# Exploring a minibinder against a DUF2087 protein

The target is a DUF2087 domain-containing protein from Lacticaseibacillus: MTDLHDLLFDSSKHNTLTATQQALLAAFARGDSDAQIAAATAVTPSTVRHQRYTFRQKAAQAELYLAQYHAAFGEGAQRLALPLAAQSLGITNADYEKELKRDVDYTAAPTLAHWPRQEKRRVCLIARMVQGFEPDVHYSRLAVQAKLRRWSPDDATLTRYLIDYGFLARTPDGRDYWRIF

The starting binder has 69 residues: MSPRERAYERFARQMKRLVRIHVRQMRRLYRNGGSEAEKERVRQRFQRRAARVKRRYKRELRRIARAEQ

A model of the two together, with the target as the first chain:
């Protein structure tokens, strides 16, 4: 389960949500009606509906901006923090960026151009792939397969690497998967 | 440094240590022909320990959030 509290109250400078916005998003996630929220916050249900619309517009704008950024810079996704598992193995941001540039095809949605033989280079690639999984969300075997097949048809090898290098966890029966960090 | 930054640095340090141990153990098992049962025990141990570190971190974040109220 993704912990909504952790998301809403993230302490980084990038979290610009106000206390009011945090409360509204929490209420929306609980499934509270617009009338319930309006009563709790001493505003009209029309005001609450406007806030829902505003959040939807912000989400759409953020999605478009990320697409524009990735199209312009090609490797914008690599600016995200290198996963802790990769850092623990001595992989630097420079190694990661170099390997993604070498072995990933960015002409459309990112896919593998080549699967290198060297272990450290492979770990760089799976560190990028794990970013397609949400923290604290649980995935079925089929969902994991679908996410990894977008990168390569050999999803079984990718899954093994993700588990054995400490990026993903699973139940022993292979029915339930989640990010470890 | 803020309380949240300190909490994250503890979490990151603990997790990096657990991953290093896990990868070393998995590498040894692959090199030495370890059984699938042995590999699964190592995976489950790592997953349990990582879950405990993550729960501790989440508790620290909740404590910090309460203190700001």
């Amino acid at each position: 389960m993704t912990d909504l509290h952790d998301l809403l109250f993230d302490s980084s400078k990038h979290n610009t949500l106000t206390a009011t916005q945090q409360a509204l998003l929490a209420a929306f996630a609980r499934g509270d009606s617009d009338a319930q929220i309006a009563a709790a916050t001493a505003v009209t249900p029309s005001t609450v509906r406007h806030q829902r619309y505003t959040f939807r517009q912000k989400a759409a704008q953020a999605e478009l901006y990320l697409a524009q950024y990735h199209a312009a810079f090609g490797e914008g996704a690599q600016r995200l923090a290198l996963p802790l598992a990769a850092q623990s193995l001595g992989i630097t941001n420079a190694d990661y960026e170099k390997e993604l540039k070498r072995d990933v095809d960015y002409t459309a949605a990112p896919t593998l151009a080549h699967w290198p033989r060297q272990e450290k280079r492979r770990v760089c690639l799976i560190a990028r792939m794990v970013q397609g999984f949400e923290p604290d969300v649980h995935y079925s075997r089929l969902a994991v397969q679908a996410k990894l097949r977008r990168w390569s048809p050999d999803d079984a090898t990718l899954t093994r690497y993700l588990i054995d290098y400490g990026f993903l966890a699973r139940t022993p029966d292979g029915r339930d998967y989640w990010r470890i960090f | 440094m803020s309380p949240r930054e300190r909490a994250y640095e503890r979490f990151a340090r603990q997790m990096k240590r657990l991953v290093r141990i896990h990868v070393r153990q998995m590498r040894r098992l692959y090199r030495n022909g370890g059984s699938e049962a042995e590999k699964e025990r190592v995976r489950q141990r790592f997953q349990r320990r990582a879950a405990r570190v993550k729960r501790r971190y989440k508790r620290e974040l909740r404590r910090i959030a309460r203190a700001e109220q």

The binder's first helix lies against target residues Leu84 to Leu89, Glu119, Asp164 and Tyr165. Its second meets target Asp136 and the stretch from Ile163 to Pro172, and both reach the target's tail, Ile180 and Phe181. All structures and binding effects here are computed predictions, not measurements. Each variant mutates the working design, the best binder so far.

1. Binder Arg43 touches target Ile163 and forms a salt bridge with Asp164, near the like-charged Arg170. Is arginine 43 to tryptophan good or bad for binding? Very bad, by prediction. The ring contacts target Arg160, Ile163 and Arg170 and hydrogen-bonds to Asp164, but this probably cannot replace the charge pair.

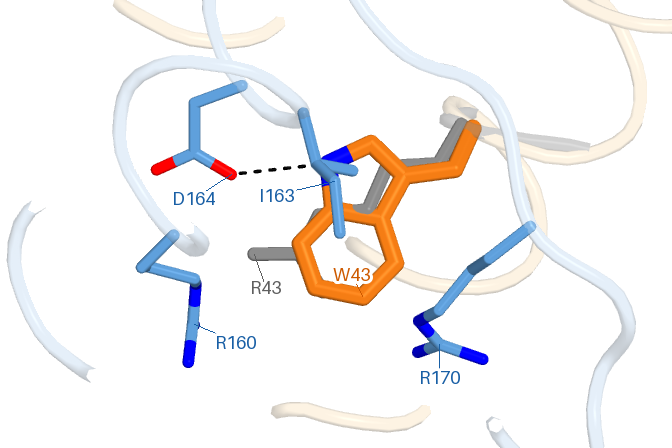
Arginine 43 to tryptophan, overlaid, with the old side chain gray, the new one orange, and target Arg160, Ile163, Asp164 and Arg170 blue. These views use one predicted model apiece and draw its polar contacts as dashes; the discussion ignores those that don't recur across predictions.

2. Binder Arg27 forms a salt bridge with target Glu119. Does arginine 27 to lysine leave binding better or worse? Better, as modelled, so the mutation is kept. The bridge survives, and binder His22 gains a hydrogen bond to the target's Ile163 backbone. Perhaps the slimmer lysine lets the helix settle.

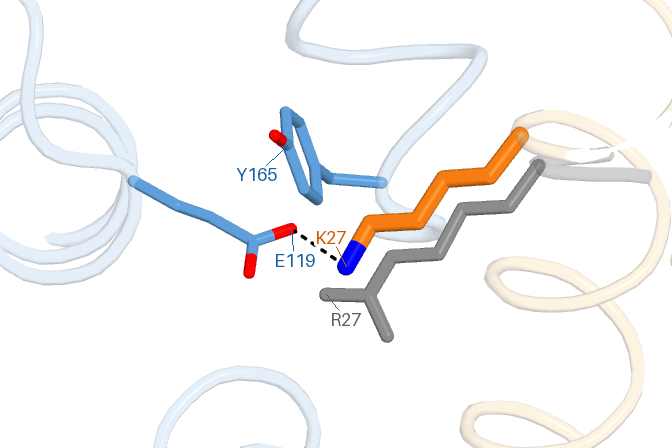
Arginine 27 to lysine, beside target Glu119 and Tyr165.

3. Binder Arg20 touches target Ser88, binder Gln44 bonds to the target's Arg170 backbone and touches Pro172, and binder Ala50 grazes target Ile180. Would arginine 20 to glutamine, glutamine 44 to tryptophan and alanine 50 to valine be an upgrade? No, a large predicted downgrade. Gln20 bonds to the Ser88 backbone and Val50 meets Ile180, but Trp44 only skims Pro172. Losing Gln44's hydrogen bond and the salt bridges to target Asp136 may outweigh the gains.

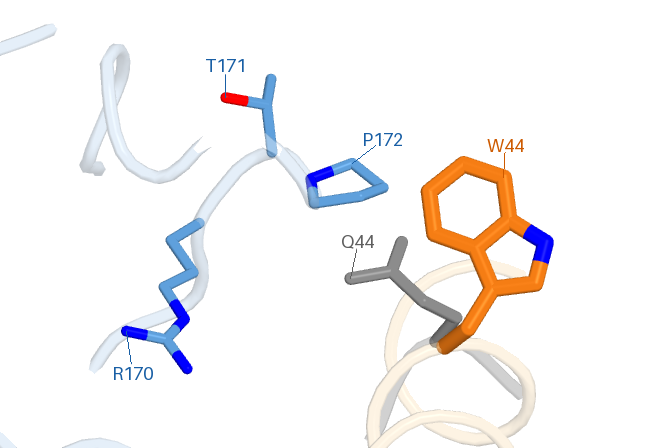
Glutamine 44 to tryptophan, beside target Arg170, Thr171 and Pro172.

4. Binder His22 hydrogen-bonds to the target backbone at Ile163 and Asp164. Is histidine 22 to tyrosine likely to gain or lose affinity? A gain is predicted, and Tyr22 joins the working design. It keeps the Ile163 bond and rests against target Asp164 and Gly166, suggesting that the larger ring covers this surface better.

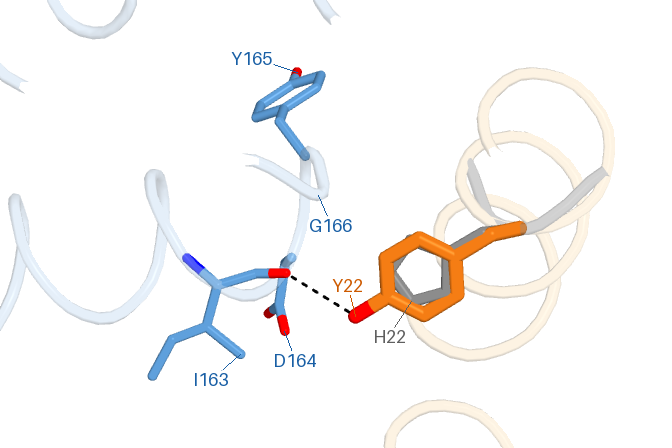
Histidine 22 to tyrosine, overlaid beside target Ile163 to Gly166.

5. Binder Tyr8 grazes target Leu84, while binder Arg20 and Arg43 meet target Ser88 and Asp164, respectively. What do tyrosine 8 to phenylalanine, arginine 20 to aspartate and arginine 43 to glutamine do to affinity? They sharply lower the predicted affinity, and no reliable bound arrangement emerges. Removing the positive charge beside Asp164 is one possible cause.

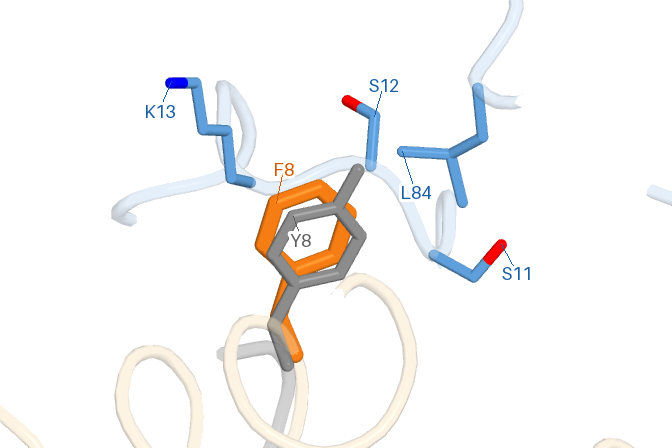
Tyrosine 8 to phenylalanine, overlaid on the earlier pose near target Ser11 to Lys13 and Leu84.

6. Binder Lys16 hydrogen-bonds to target Gln87 and touches Ser88. Is lysine 16 to isoleucine good or bad for binding? Bad, as computed. Isoleucine contacts target Leu84 and Ser88, but its side chain cannot hydrogen-bond, which may explain the loss.

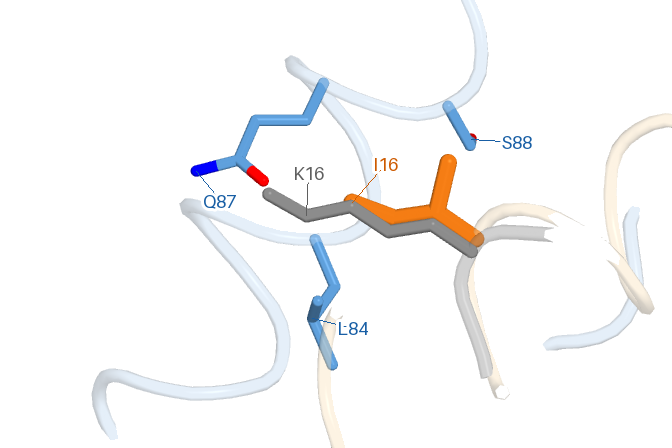
Lysine 16 to isoleucine, beside target Leu84, Gln87 and Ser88.

7. Binder Glu40 forms a salt bridge with target Arg170 and touches Pro172. Is binding better or worse with glutamate 40 to methionine? Far worse, by prediction. Methionine still touches Pro172, but the binder shifts, suggesting that the lost bridge helps position it.

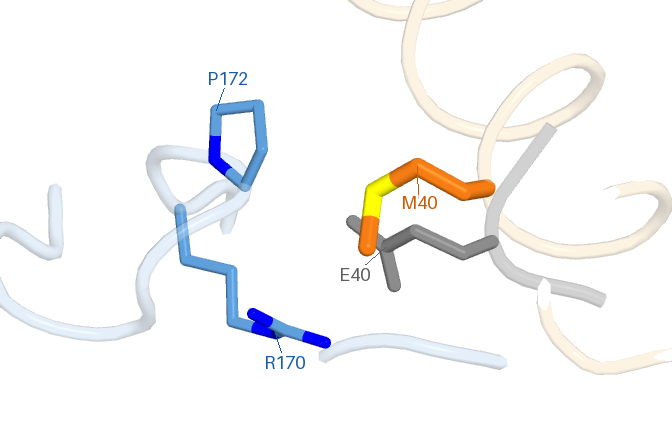
Glutamate 40 to methionine, beside target Arg170 and Pro172.

8. Binder Glu40 and Arg43 pair with target Arg170 and Asp164, and binder Ala50 grazes target Ile180. Would glutamate 40 to isoleucine, arginine 43 to tyrosine and alanine 50 to phenylalanine be an upgrade? No, a steep predicted downgrade. The binder's placement becomes uncertain, plausibly because both charges vanish as bulk is added.

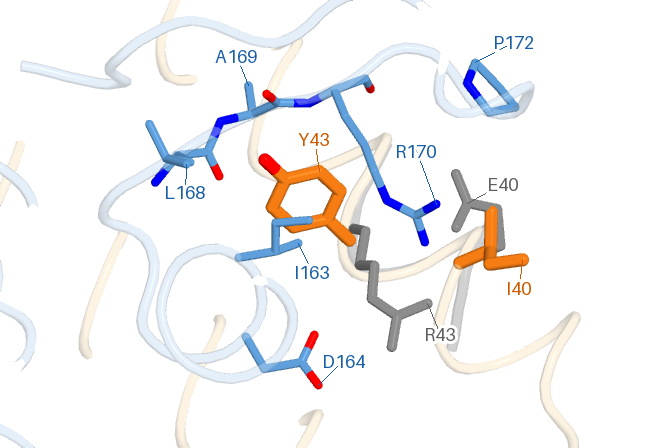
Arginine 43 to tyrosine and glutamate 40 to isoleucine, overlaid on the earlier pose near target Ile163, Asp164, Arg170 and Pro172.

9. Binder Phe46 lies against target Gly166 and Ile180. Should phenylalanine 46 to tyrosine gain or lose affinity? It is expected to lose a great deal. There is no trustworthy complex to inspect, but the added hydroxyl may lack room or a polar partner.

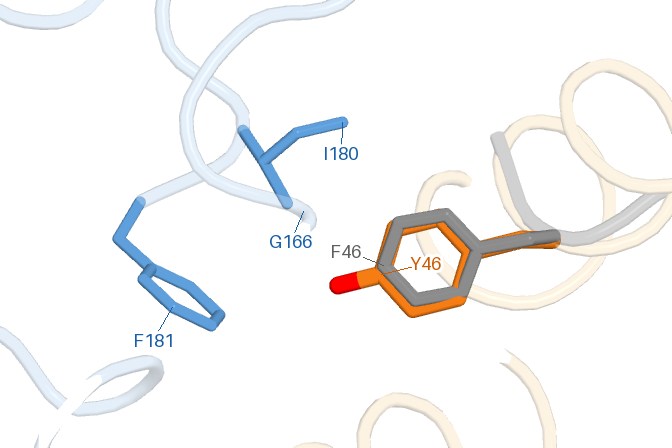
Phenylalanine 46 to tyrosine, overlaid on the earlier pose near target Gly166, Ile180 and Phe181.

10. Binder Val23 touches target Leu89 and Tyr165, binder Tyr30 hydrogen-bonds to target Asp164, and binder Lys58 pairs with target Asp136. What do valine 23 to isoleucine, tyrosine 30 to methionine and lysine 58 to leucine do to affinity? They lower it greatly in the model. Ile23 keeps valine's partners, while Met30 and Leu58 make no lasting contact, so the missing polar interactions are the likelier cause.

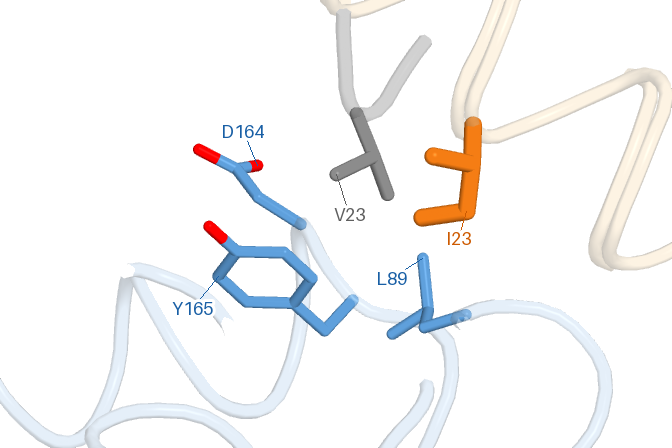
Valine 23 to isoleucine, beside target Leu89, Asp164 and Tyr165.

11. Binder Arg4 has no stable partner, binder Val23 touches target Leu89 and Tyr165, and binder Met26 brushes target Asp164. Are arginine 4 to valine, valine 23 to glutamate and methionine 26 to glutamine good or bad together? Very bad for predicted binding, with no dependable pose. Pressing a charge against a hydrophobic patch may contribute.

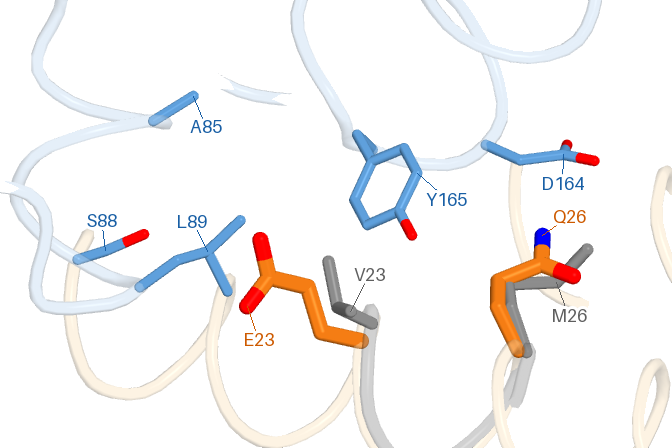
Valine 23 to glutamate and methionine 26 to glutamine, overlaid on the earlier pose near target Leu89, Asp164 and Tyr165.

12. Binder Tyr22 bonds to the target's Ile163 backbone and covers Asp164 and Gly166. Does tyrosine 22 to glutamine leave binding better or worse? Much worse, as modelled. Glutamine keeps the hydrogen bond but loses the packing, which suggests that the ring itself matters.

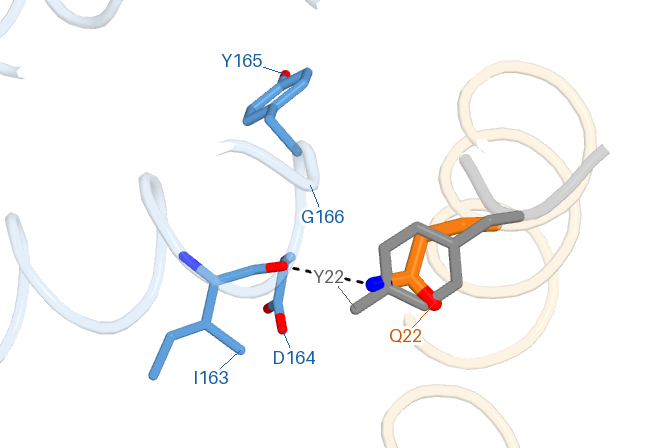
Tyrosine 22 to glutamine, beside target Ile163 to Gly166.

13. Binder Glu9 makes no consistent contact with the target. Would glutamate 9 to tryptophan be an upgrade? No, a predicted downgrade. Tryptophan finds no partner either, so the contacts do not explain this result.

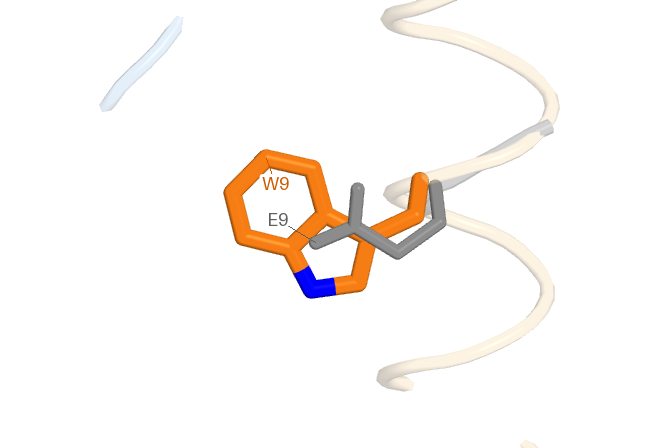
Glutamate 9 to tryptophan, overlaid, with no target residue near enough to draw.

14. Binder Glu40 pairs with target Arg170 and touches Pro172. Is glutamate 40 to glutamine likely to gain or lose affinity? A heavy loss is predicted, and the binder cannot be placed reliably. Glutamine has nearly the same shape, so this result, like methionine's, points to the negative charge.

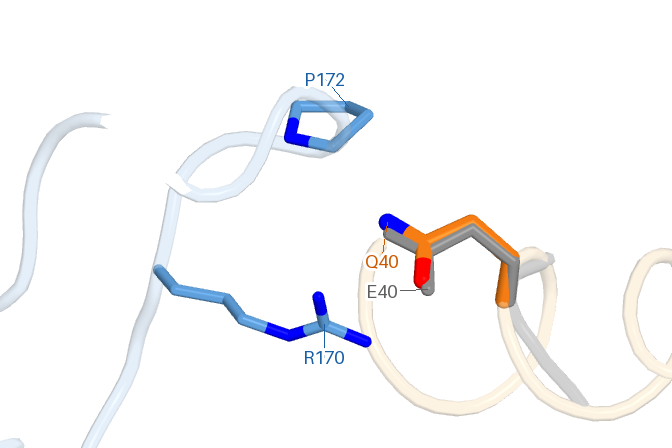
Glutamate 40 to glutamine, overlaid on the earlier pose near target Arg170 and Pro172.

15. Binder Phe46 covers target Gly166 and Ile180, binder Lys54 pairs with target Asp136, and binder Glu68 has no regular partner. What do phenylalanine 46 to asparagine, lysine 54 to histidine and glutamate 68 to methionine do to affinity? Computed affinity falls steeply. His54 engages target Ile180 and Phe181, Asn46 scarcely reaches Ile180, and Met68 stays free. The lost ring and lost salt bridge could both matter.

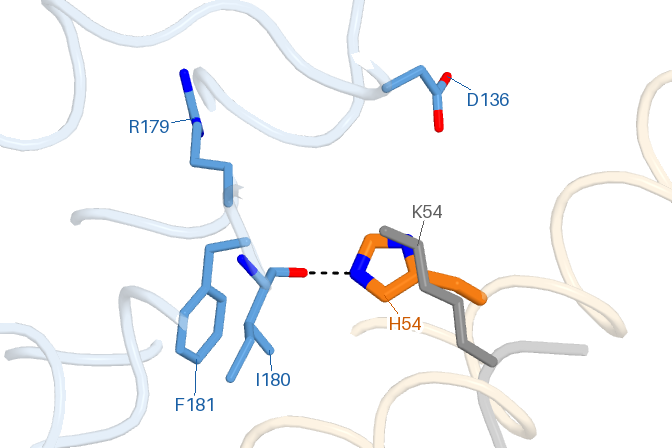
Lysine 54 to histidine, beside target Asp136, Arg179, Ile180 and Phe181.

16. Binder Val19 touches target Ala85, Ser88 and Phe181, binder Val23 touches target Leu89 and Tyr165, and binder Arg43 pairs with target Asp164. Are valine 19 to phenylalanine, valine 23 to phenylalanine and arginine 43 to lysine good or bad for binding? Very bad, by prediction. All keep their partners, and Phe19 adds Leu89 and Tyr165. The contacts offer no clear explanation, though crowding is possible.

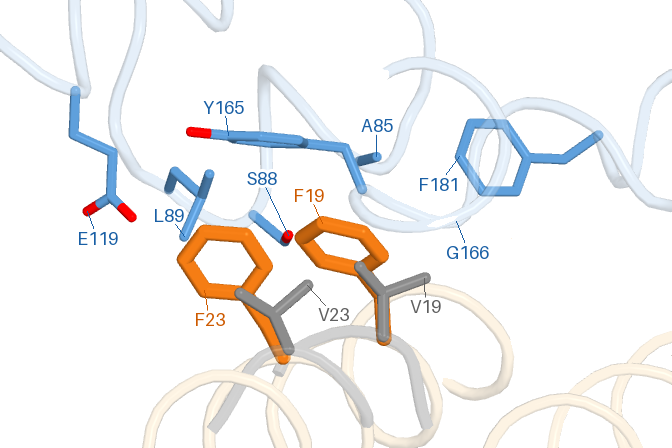
Valine 19 to phenylalanine and valine 23 to phenylalanine, beside target Ala85, Ser88, Leu89, Tyr165 and Phe181.

17. Binder Met15 and Val19 touch target Phe181, the valine also meets target Ala85 and Ser88, and binder Glu68 is unengaged. Do methionine 15 to alanine, valine 19 to asparagine and glutamate 68 to aspartate leave binding better or worse? Better, as modelled, and all three are kept. Asn19 hydrogen-bonds to target Ser88 and the Tyr165 backbone, while Asp68 stays free. Ala15 still touches Phe181, now joined by binder Phe46 and Ala50, and binder Lys54 bonds to the target's Ile180 backbone. New hydrogen bonds and more room for the target's tail may both help, but no mutation is tested alone.

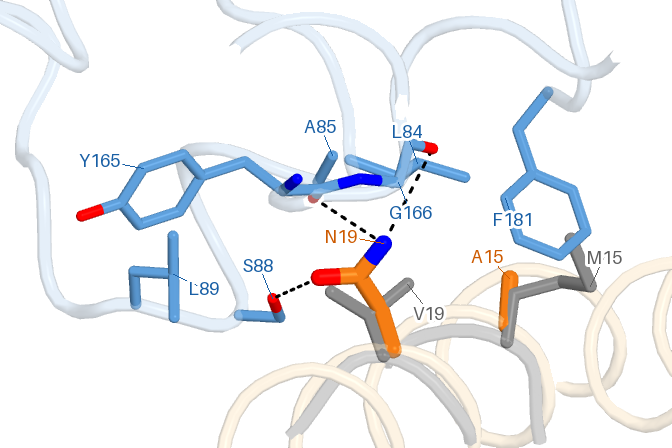
Valine 19 to asparagine and methionine 15 to alanine, beside target Ala85, Ser88, Tyr165 and Phe181.

18. Binder Gln47 rests against target Ala169. Would glutamine 47 to arginine be an upgrade? No, a large predicted downgrade, without a credible bound structure. A longer, positive side chain may fit poorly or be repelled by target Arg170.

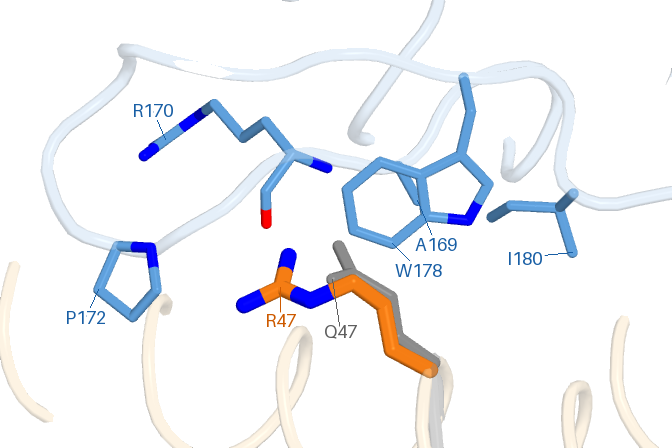
Glutamine 47 to arginine, overlaid on the earlier pose near target Ala169, Arg170 and Trp178.

The best design is variant 17, predicted to bind far better than the start and modelled with a confident interface. It carries Ala15, Asn19, Tyr22, Lys27 and Asp68: MSPRERAYERFARQAKRLNRIYVRQMKRLYRNGGSEAEKERVRQRFQRRAARVKRRYKRELRRIARADQ

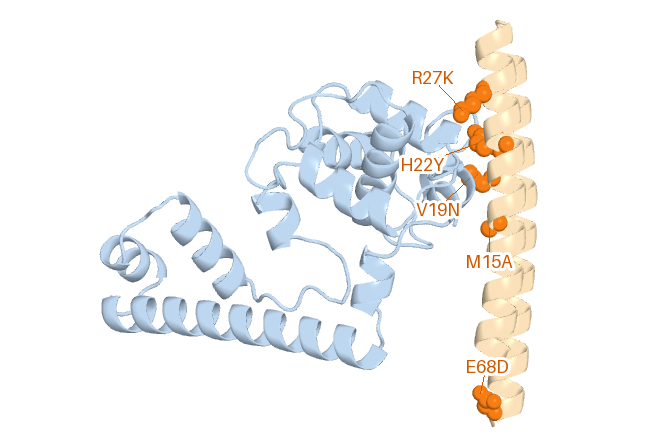
The final complex, with the target pale blue, the binder pale orange and the mutated side chains as orange spheres.

The predictions favor a binder that matches the target's charges: Glu40 opposite target Arg170, Arg43 opposite target Asp164, Lys27 opposite target Glu119, and Lys54 and Lys58 near target Asp136. They also favor aromatic rings over target Gly166, with tyrosine at binder position 22 and phenylalanine at 46, and a hydrogen-bonding lysine at 16.

Binder Ala15, Asn19, a small hydrophobic Val23, and hydrogen-bonding Tyr30 and Gln44 complete the pattern, although they, like Lys54 and Lys58, are tested only in combination. For predicted binding, avoid neutralizing the salt bridges, adding a hydroxyl at 46, placing arginine at 47, or trading hydrogen bonds for hydrophobic bulk alone.